Student: The target is Stage 0 sporulation protein M from Planococcaceae: MGFRKFLSSIGIGSMSVETVVETPNVEAGDPLLGSIYIEDNGSEQEIEFIELIVLKRLERYSEYSDFEVVDKTVTKQTLEVAAGFNSKNSHILDFQLVPDERWQTEQENEKLILRTVVHILNGVDCSDEDEITYTQMERDR

The starting design is a 67-residue minibinder: MSIEEMLEAIRELKELVPPEKREIVERIEREVLEIGEVDEEREMELLIYAHWLYKQAMRVYFESKLQ

How does it sit on the target?

Tutor: All structures and binding effects here are computed predictions, not experimental measurements. The binder's third helix lies against the target's strands. Binder K55 forms salt bridges with target E18, D128 and D130, and binder W52 and K55 hydrogen-bond to the target backbone at V21 and T19, respectively. Binder R59, F62 and E63 gather around target Y37, while binder I48 rests on target P24 and E131. From the first helix, E12 and L16 reach the target's N-terminal loop.

Student: Is there any binding benefit from L47Y in the binder?

Tutor: Yes, a predicted benefit. The leucine, in helix 3, has no lasting contact with the target, and the tyrosine only grazes target E131, so the contacts don't explain the gain. This mutant becomes the reference, the best design so far, on which new mutations are made and judged.

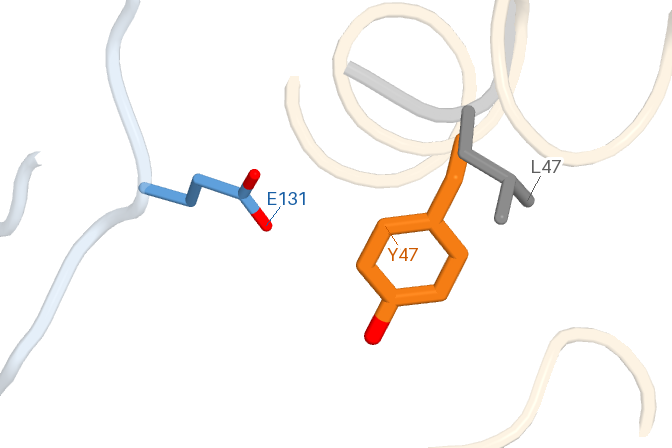
L47Y beside target E131, with the old side chain in gray, the new one in orange and the target's residues in blue. Here and below, any dashes link polar atoms that lie close in one sampled model; the text counts only contacts that most of the models share.

Student: I only have budget for mutants that improve binding. Does M58Q qualify?

Tutor: It doesn't; predicted binding goes down sharply. M58, in helix 3, lies against target E18, and with glutamine there is no reliably modelled complex. The two side chains are similar in length, which suggests that this spot needs a nonpolar one.

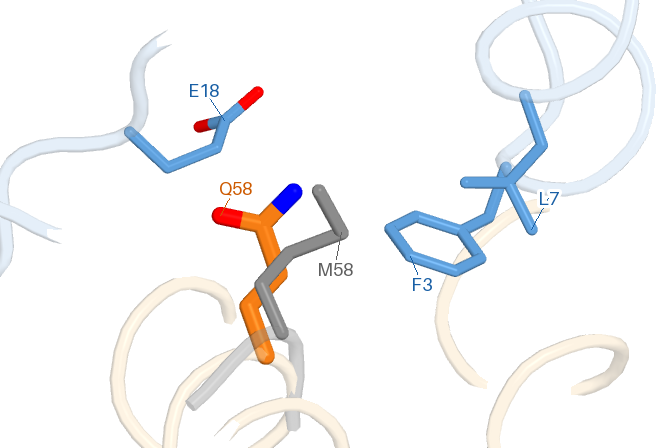
M58Q with target F3, L7 and E18.

Student: Should E63F be avoided?

Tutor: Yes, computed binding drops steeply. E63, late in helix 3, touches target Y37 and hydrogen-bonds to it. With phenylalanine, the binder's placement becomes uncertain. That ring cannot make the hydrogen bond, which may be part of the cost.

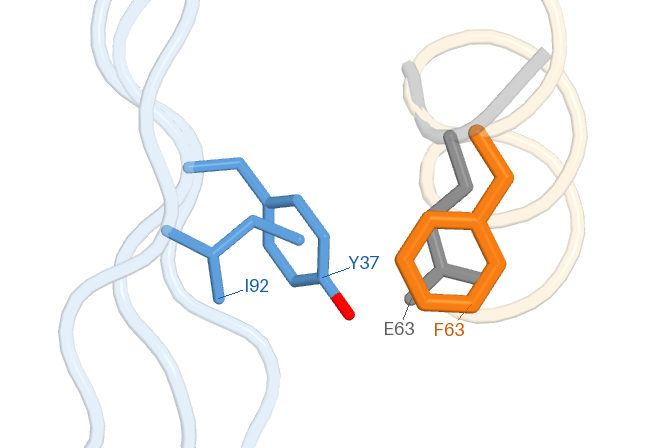
E63F with target Y37 and I92.

Student: Is binding to the target diminished in the K55R mutant?

Tutor: Yes, greatly diminished in the prediction. The lysine pairs with target E18, D128 and D130, bonds to the T19 backbone and leans on V20. Arginine keeps the charge but yields no dependable pose. Its broad, flat tip presumably fits poorly where lysine's compact amine sits.

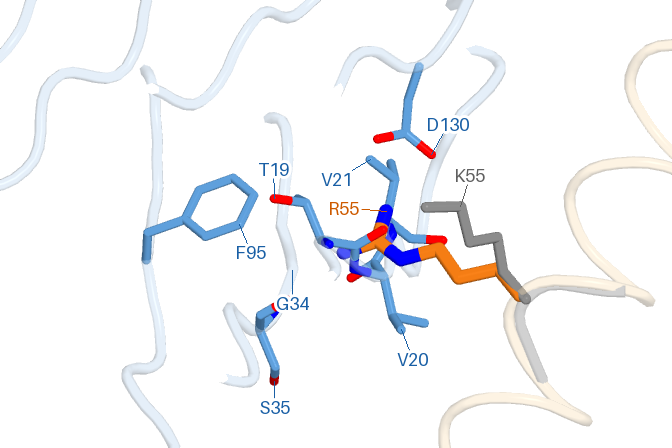
K55R laid onto the earlier design's pose, with target T19, V20, V21 and D130 among the residues drawn.

Student: Would H51Y bind the target any differently from the reference?

Tutor: Yes, it is predicted to bind more weakly. H51, in helix 3, only brushes target E129 and D130. Tyrosine presses on D130 and hydrogen-bonds to it and to the E129 backbone. Those added contacts don't explain a loss, though burying polar groups can cost more than their new bonds repay.

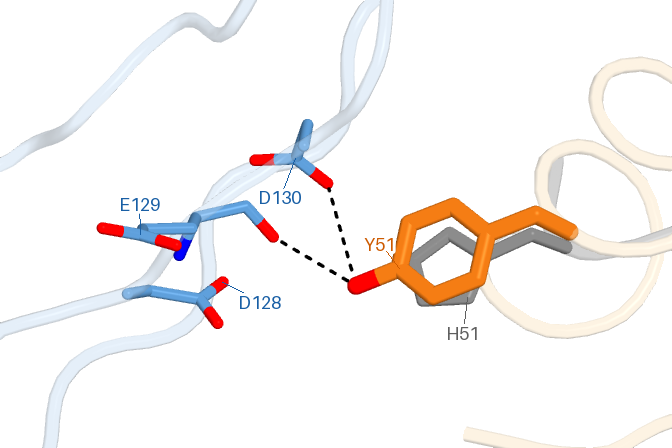
H51Y with target D128, E129 and D130.

Student: Does E63W bring any binding benefit?

Tutor: None. It's a predicted liability. Tryptophan keeps both the packing and a hydrogen bond with target Y37, and it reaches target I92. Elsewhere, binder E8 gains contact with target F3, while binder K55 stops packing against target E18. The ring NH may be why tryptophan fares less badly than phenylalanine, but glutamate stays.

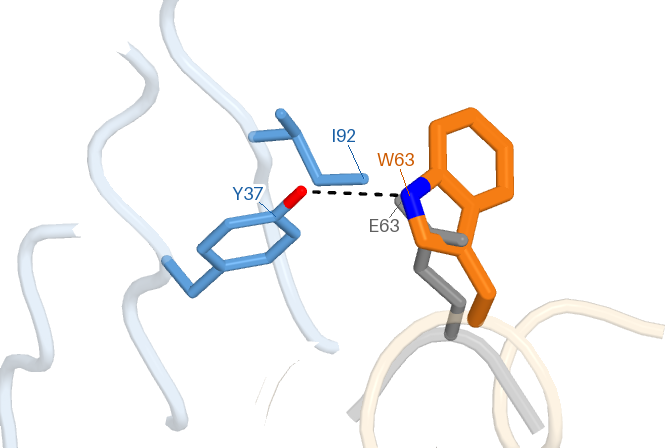
E63W with target Y37 and I92.

Student: Does A9M earn a place in a budget reserved for better binding?

Tutor: It doesn't; modelled binding is flat. A9, in helix 1, touches target F6, and methionine extends that to G2 and F3. Binder E12 also gains contacts, including a salt bridge with target R4. Perhaps this terminal loop is too mobile to reward them. The reference keeps alanine.

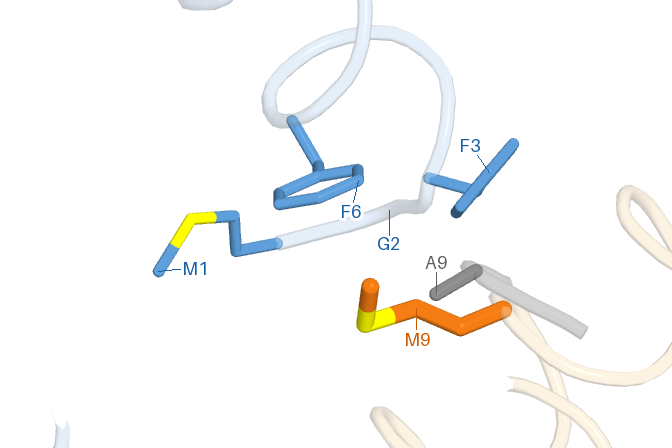
A9M with target M1, G2, F3 and F6.

Student: Should I steer clear of I48Y?

Tutor: Yes, binding is expected to drop. Isoleucine at this helix 3 position sits against both target P24 and E131, whereas tyrosine keeps only E131. Proline offers a nonpolar surface, and the bigger ring seems unable to settle against it as isoleucine does.

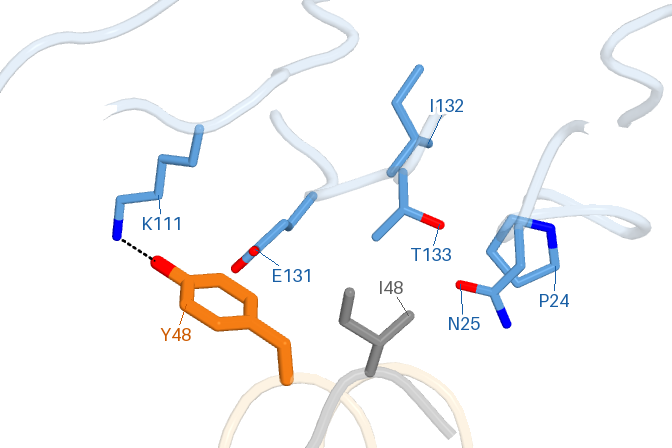
I48Y with target P24, E131 and neighbouring residues.

Student: Is binding diminished in the K65L mutant?

Tutor: No; it is predicted to be enhanced. K65, near the end of helix 3, forms a salt bridge with target E39, while leucine just skims target E39 and S90. Binder K55 also loses its packing on target E18. The contacts offer no clear reason for the gain, although an exposed salt bridge is often worth little because water competes for both charges. K65L joins L47Y in the reference.

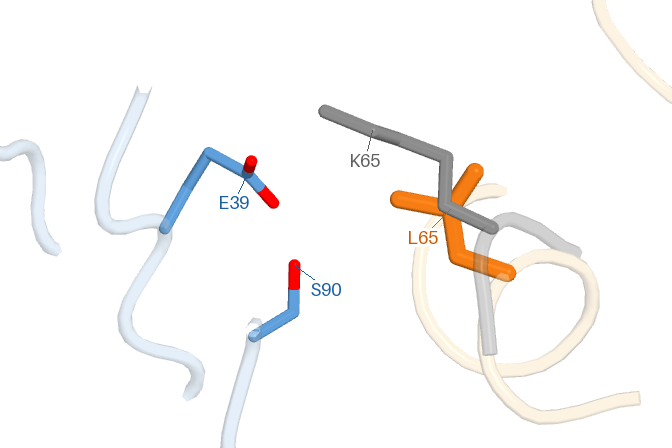
K65L with target E39 and S90.

Student: Would H51N bind any differently from this new reference?

Tutor: Yes, far more weakly, by prediction. Histidine's light touch on target E129 and D130 gives way to a hydrogen bond with D130. Binder K55 regains its packing on target E18, and binder E12 loses its packing on target K5. None of that accounts for so large a fall. Still, a larger and a smaller replacement both bond to D130 and both lose, so histidine's own shape or chemistry may matter.

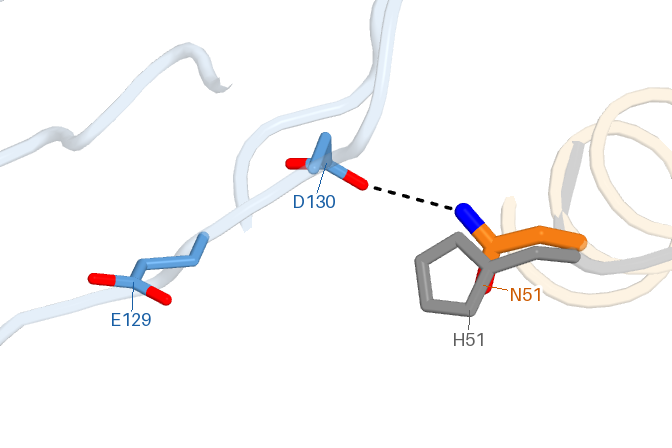
H51N with target E129 and D130.

Student: Any binding benefit from K55E?

Tutor: None. It's a severe liability in the modelling. The lysine sits among target E18, D128 and D130, and glutamate would bring another negative charge into that cluster. No convincing complex emerges, plausibly because repulsion replaces the salt bridges.

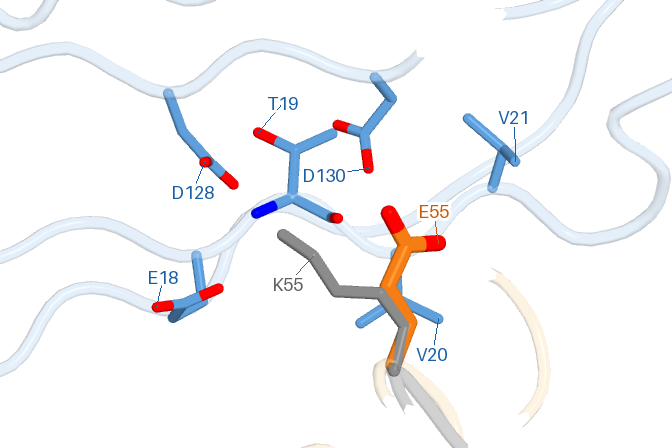
K55E laid onto the earlier design's pose, with target E18, T19, V20, V21, D128 and D130.

Student: If I pay only for improved binding, does E12Q qualify?

Tutor: It doesn't; computed binding is about level. In this reference, binder E12 lies along target R4, K5 and F6 and hydrogen-bonds to the backbone of the latter two. Glutamine touches target F3 and L7 instead, and binder R59 loses its salt bridge to target E22. The loop appears to accept either arrangement, and E12 stays.

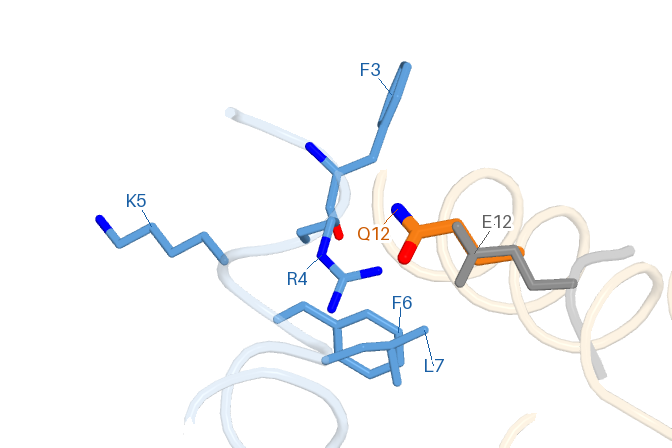
E12Q with the target's residues F3 through L7.

Student: Should M58V be avoided?

Tutor: No, it boosts predicted binding. Methionine here contacts target F6, L7 and E18, and valine keeps only E18, so the gain isn't a matter of touching more. Taken with the glutamine result, it suggests that a compact nonpolar side chain suits the spot, perhaps resting on the carbon stem of E18. M58V is carried into the reference.

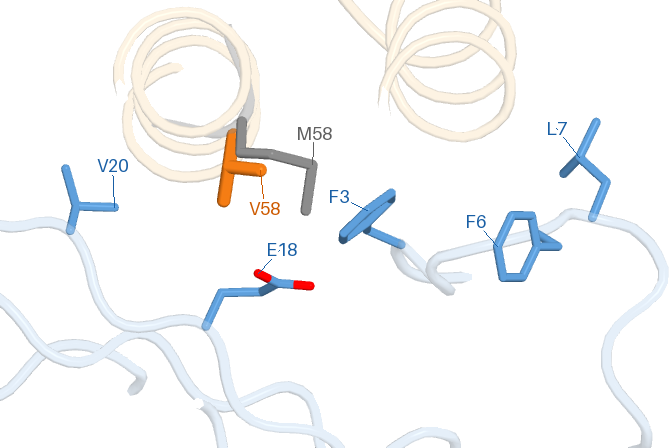
M58V with target F3, F6, L7, E18 and V20.

Student: Does L65I diminish binding?

Tutor: No, it is predicted to be undiminished, and no better either. Leucine makes glancing contact with target E39, and isoleucine does the same with E39 and S90. So loose a fit probably cannot distinguish the two isomers. Leucine remains.

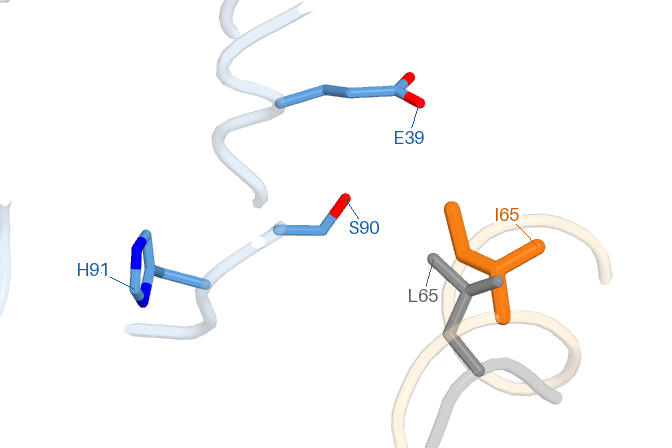
L65I with target E39, S90 and H91.

Student: Would K55Y leave the binder holding the target any differently?

Tutor: Yes, much more weakly, as modelled. In the reference, lysine bridges to target E18 and D128, bonds to the T19 backbone and rests on V20. The tyrosine mutant has no trustworthy placement. A neutral ring cannot replace those salt bridges, and given arginine and glutamate, the site seems to require both lysine's charge and its shape.

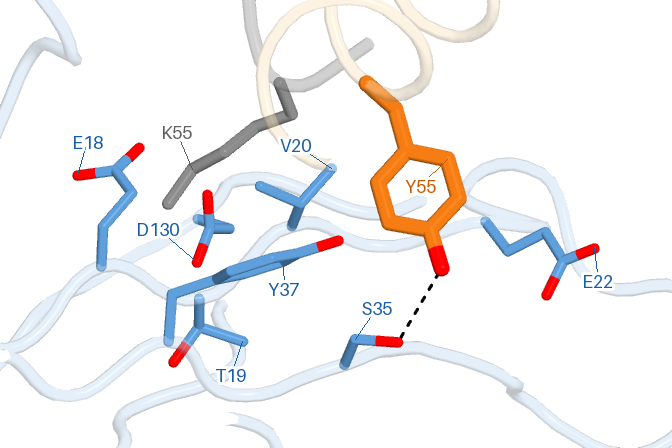
K55Y with target residues including E18, T19, V20 and D130.

Student: Is there a binding benefit from E12S?

Tutor: No benefit and no harm are predicted. E12 now rests only on target F6. Serine touches target F3 and hydrogen-bonds to its backbone, while binder F62 picks up target S90. As with glutamine, the loop contacts shift to little apparent effect, and the mutation is not kept.

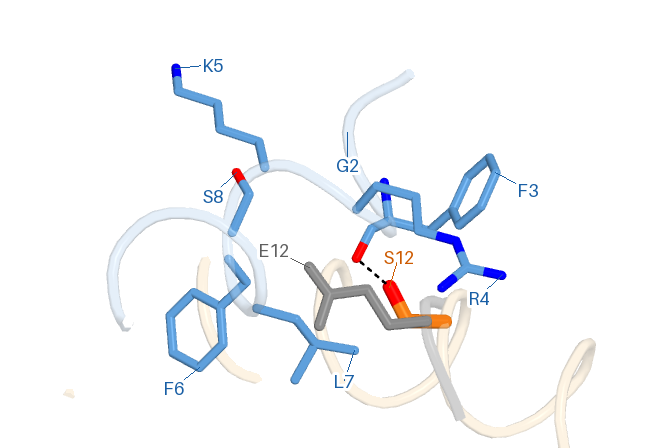
E12S with the target's residues G2 through S8.

Student: Which design ranks best overall?

Tutor: The one carrying L47Y, M58V and K65L, which is predicted to bind far better than the start and has a confidently modelled interface: MSIEEMLEAIRELKELVPPEKREIVERIEREVLEIGEVDEEREMELYIYAHWLYKQAVRVYFESLLQ

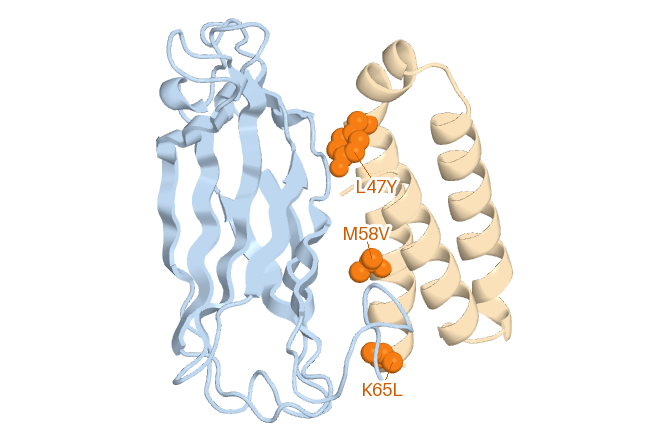
The whole final complex, with the target in pale blue, the binder in pale orange and the side chains changed by L47Y, M58V and K65L as orange spheres.

Student: So what does this target want from a binder?

Tutor: The predictions favor an interface carried by helix 3, with lysine at binder position 55 reaching target E18, D128 and the T19 backbone. Around it, they favor the binder's histidine at 51 beside target D130, isoleucine at 48 against target P24, and a small nonpolar residue at 58 against target E18. Binder W52 bonds to the target backbone, and binder R59 and F62 cover target Y37, though no mutant tests these three.

At the binder's margins, tyrosine is preferred to leucine at 47, and leucine or isoleucine to lysine at 65. Glutamate beats both aromatics tried at 63, even though its contact with target Y37 isn't evident in the final model. Binder positions 9 and 12 tolerate the changes tried without gaining from them.

The predictions argue against replacing the binder's K55 or H51, putting a polar amide at 58, or placing large rings at 48 or 63. They also warn against choosing a side chain just because it adds contacts, since several mutants that touch more of this target fare the same or worse.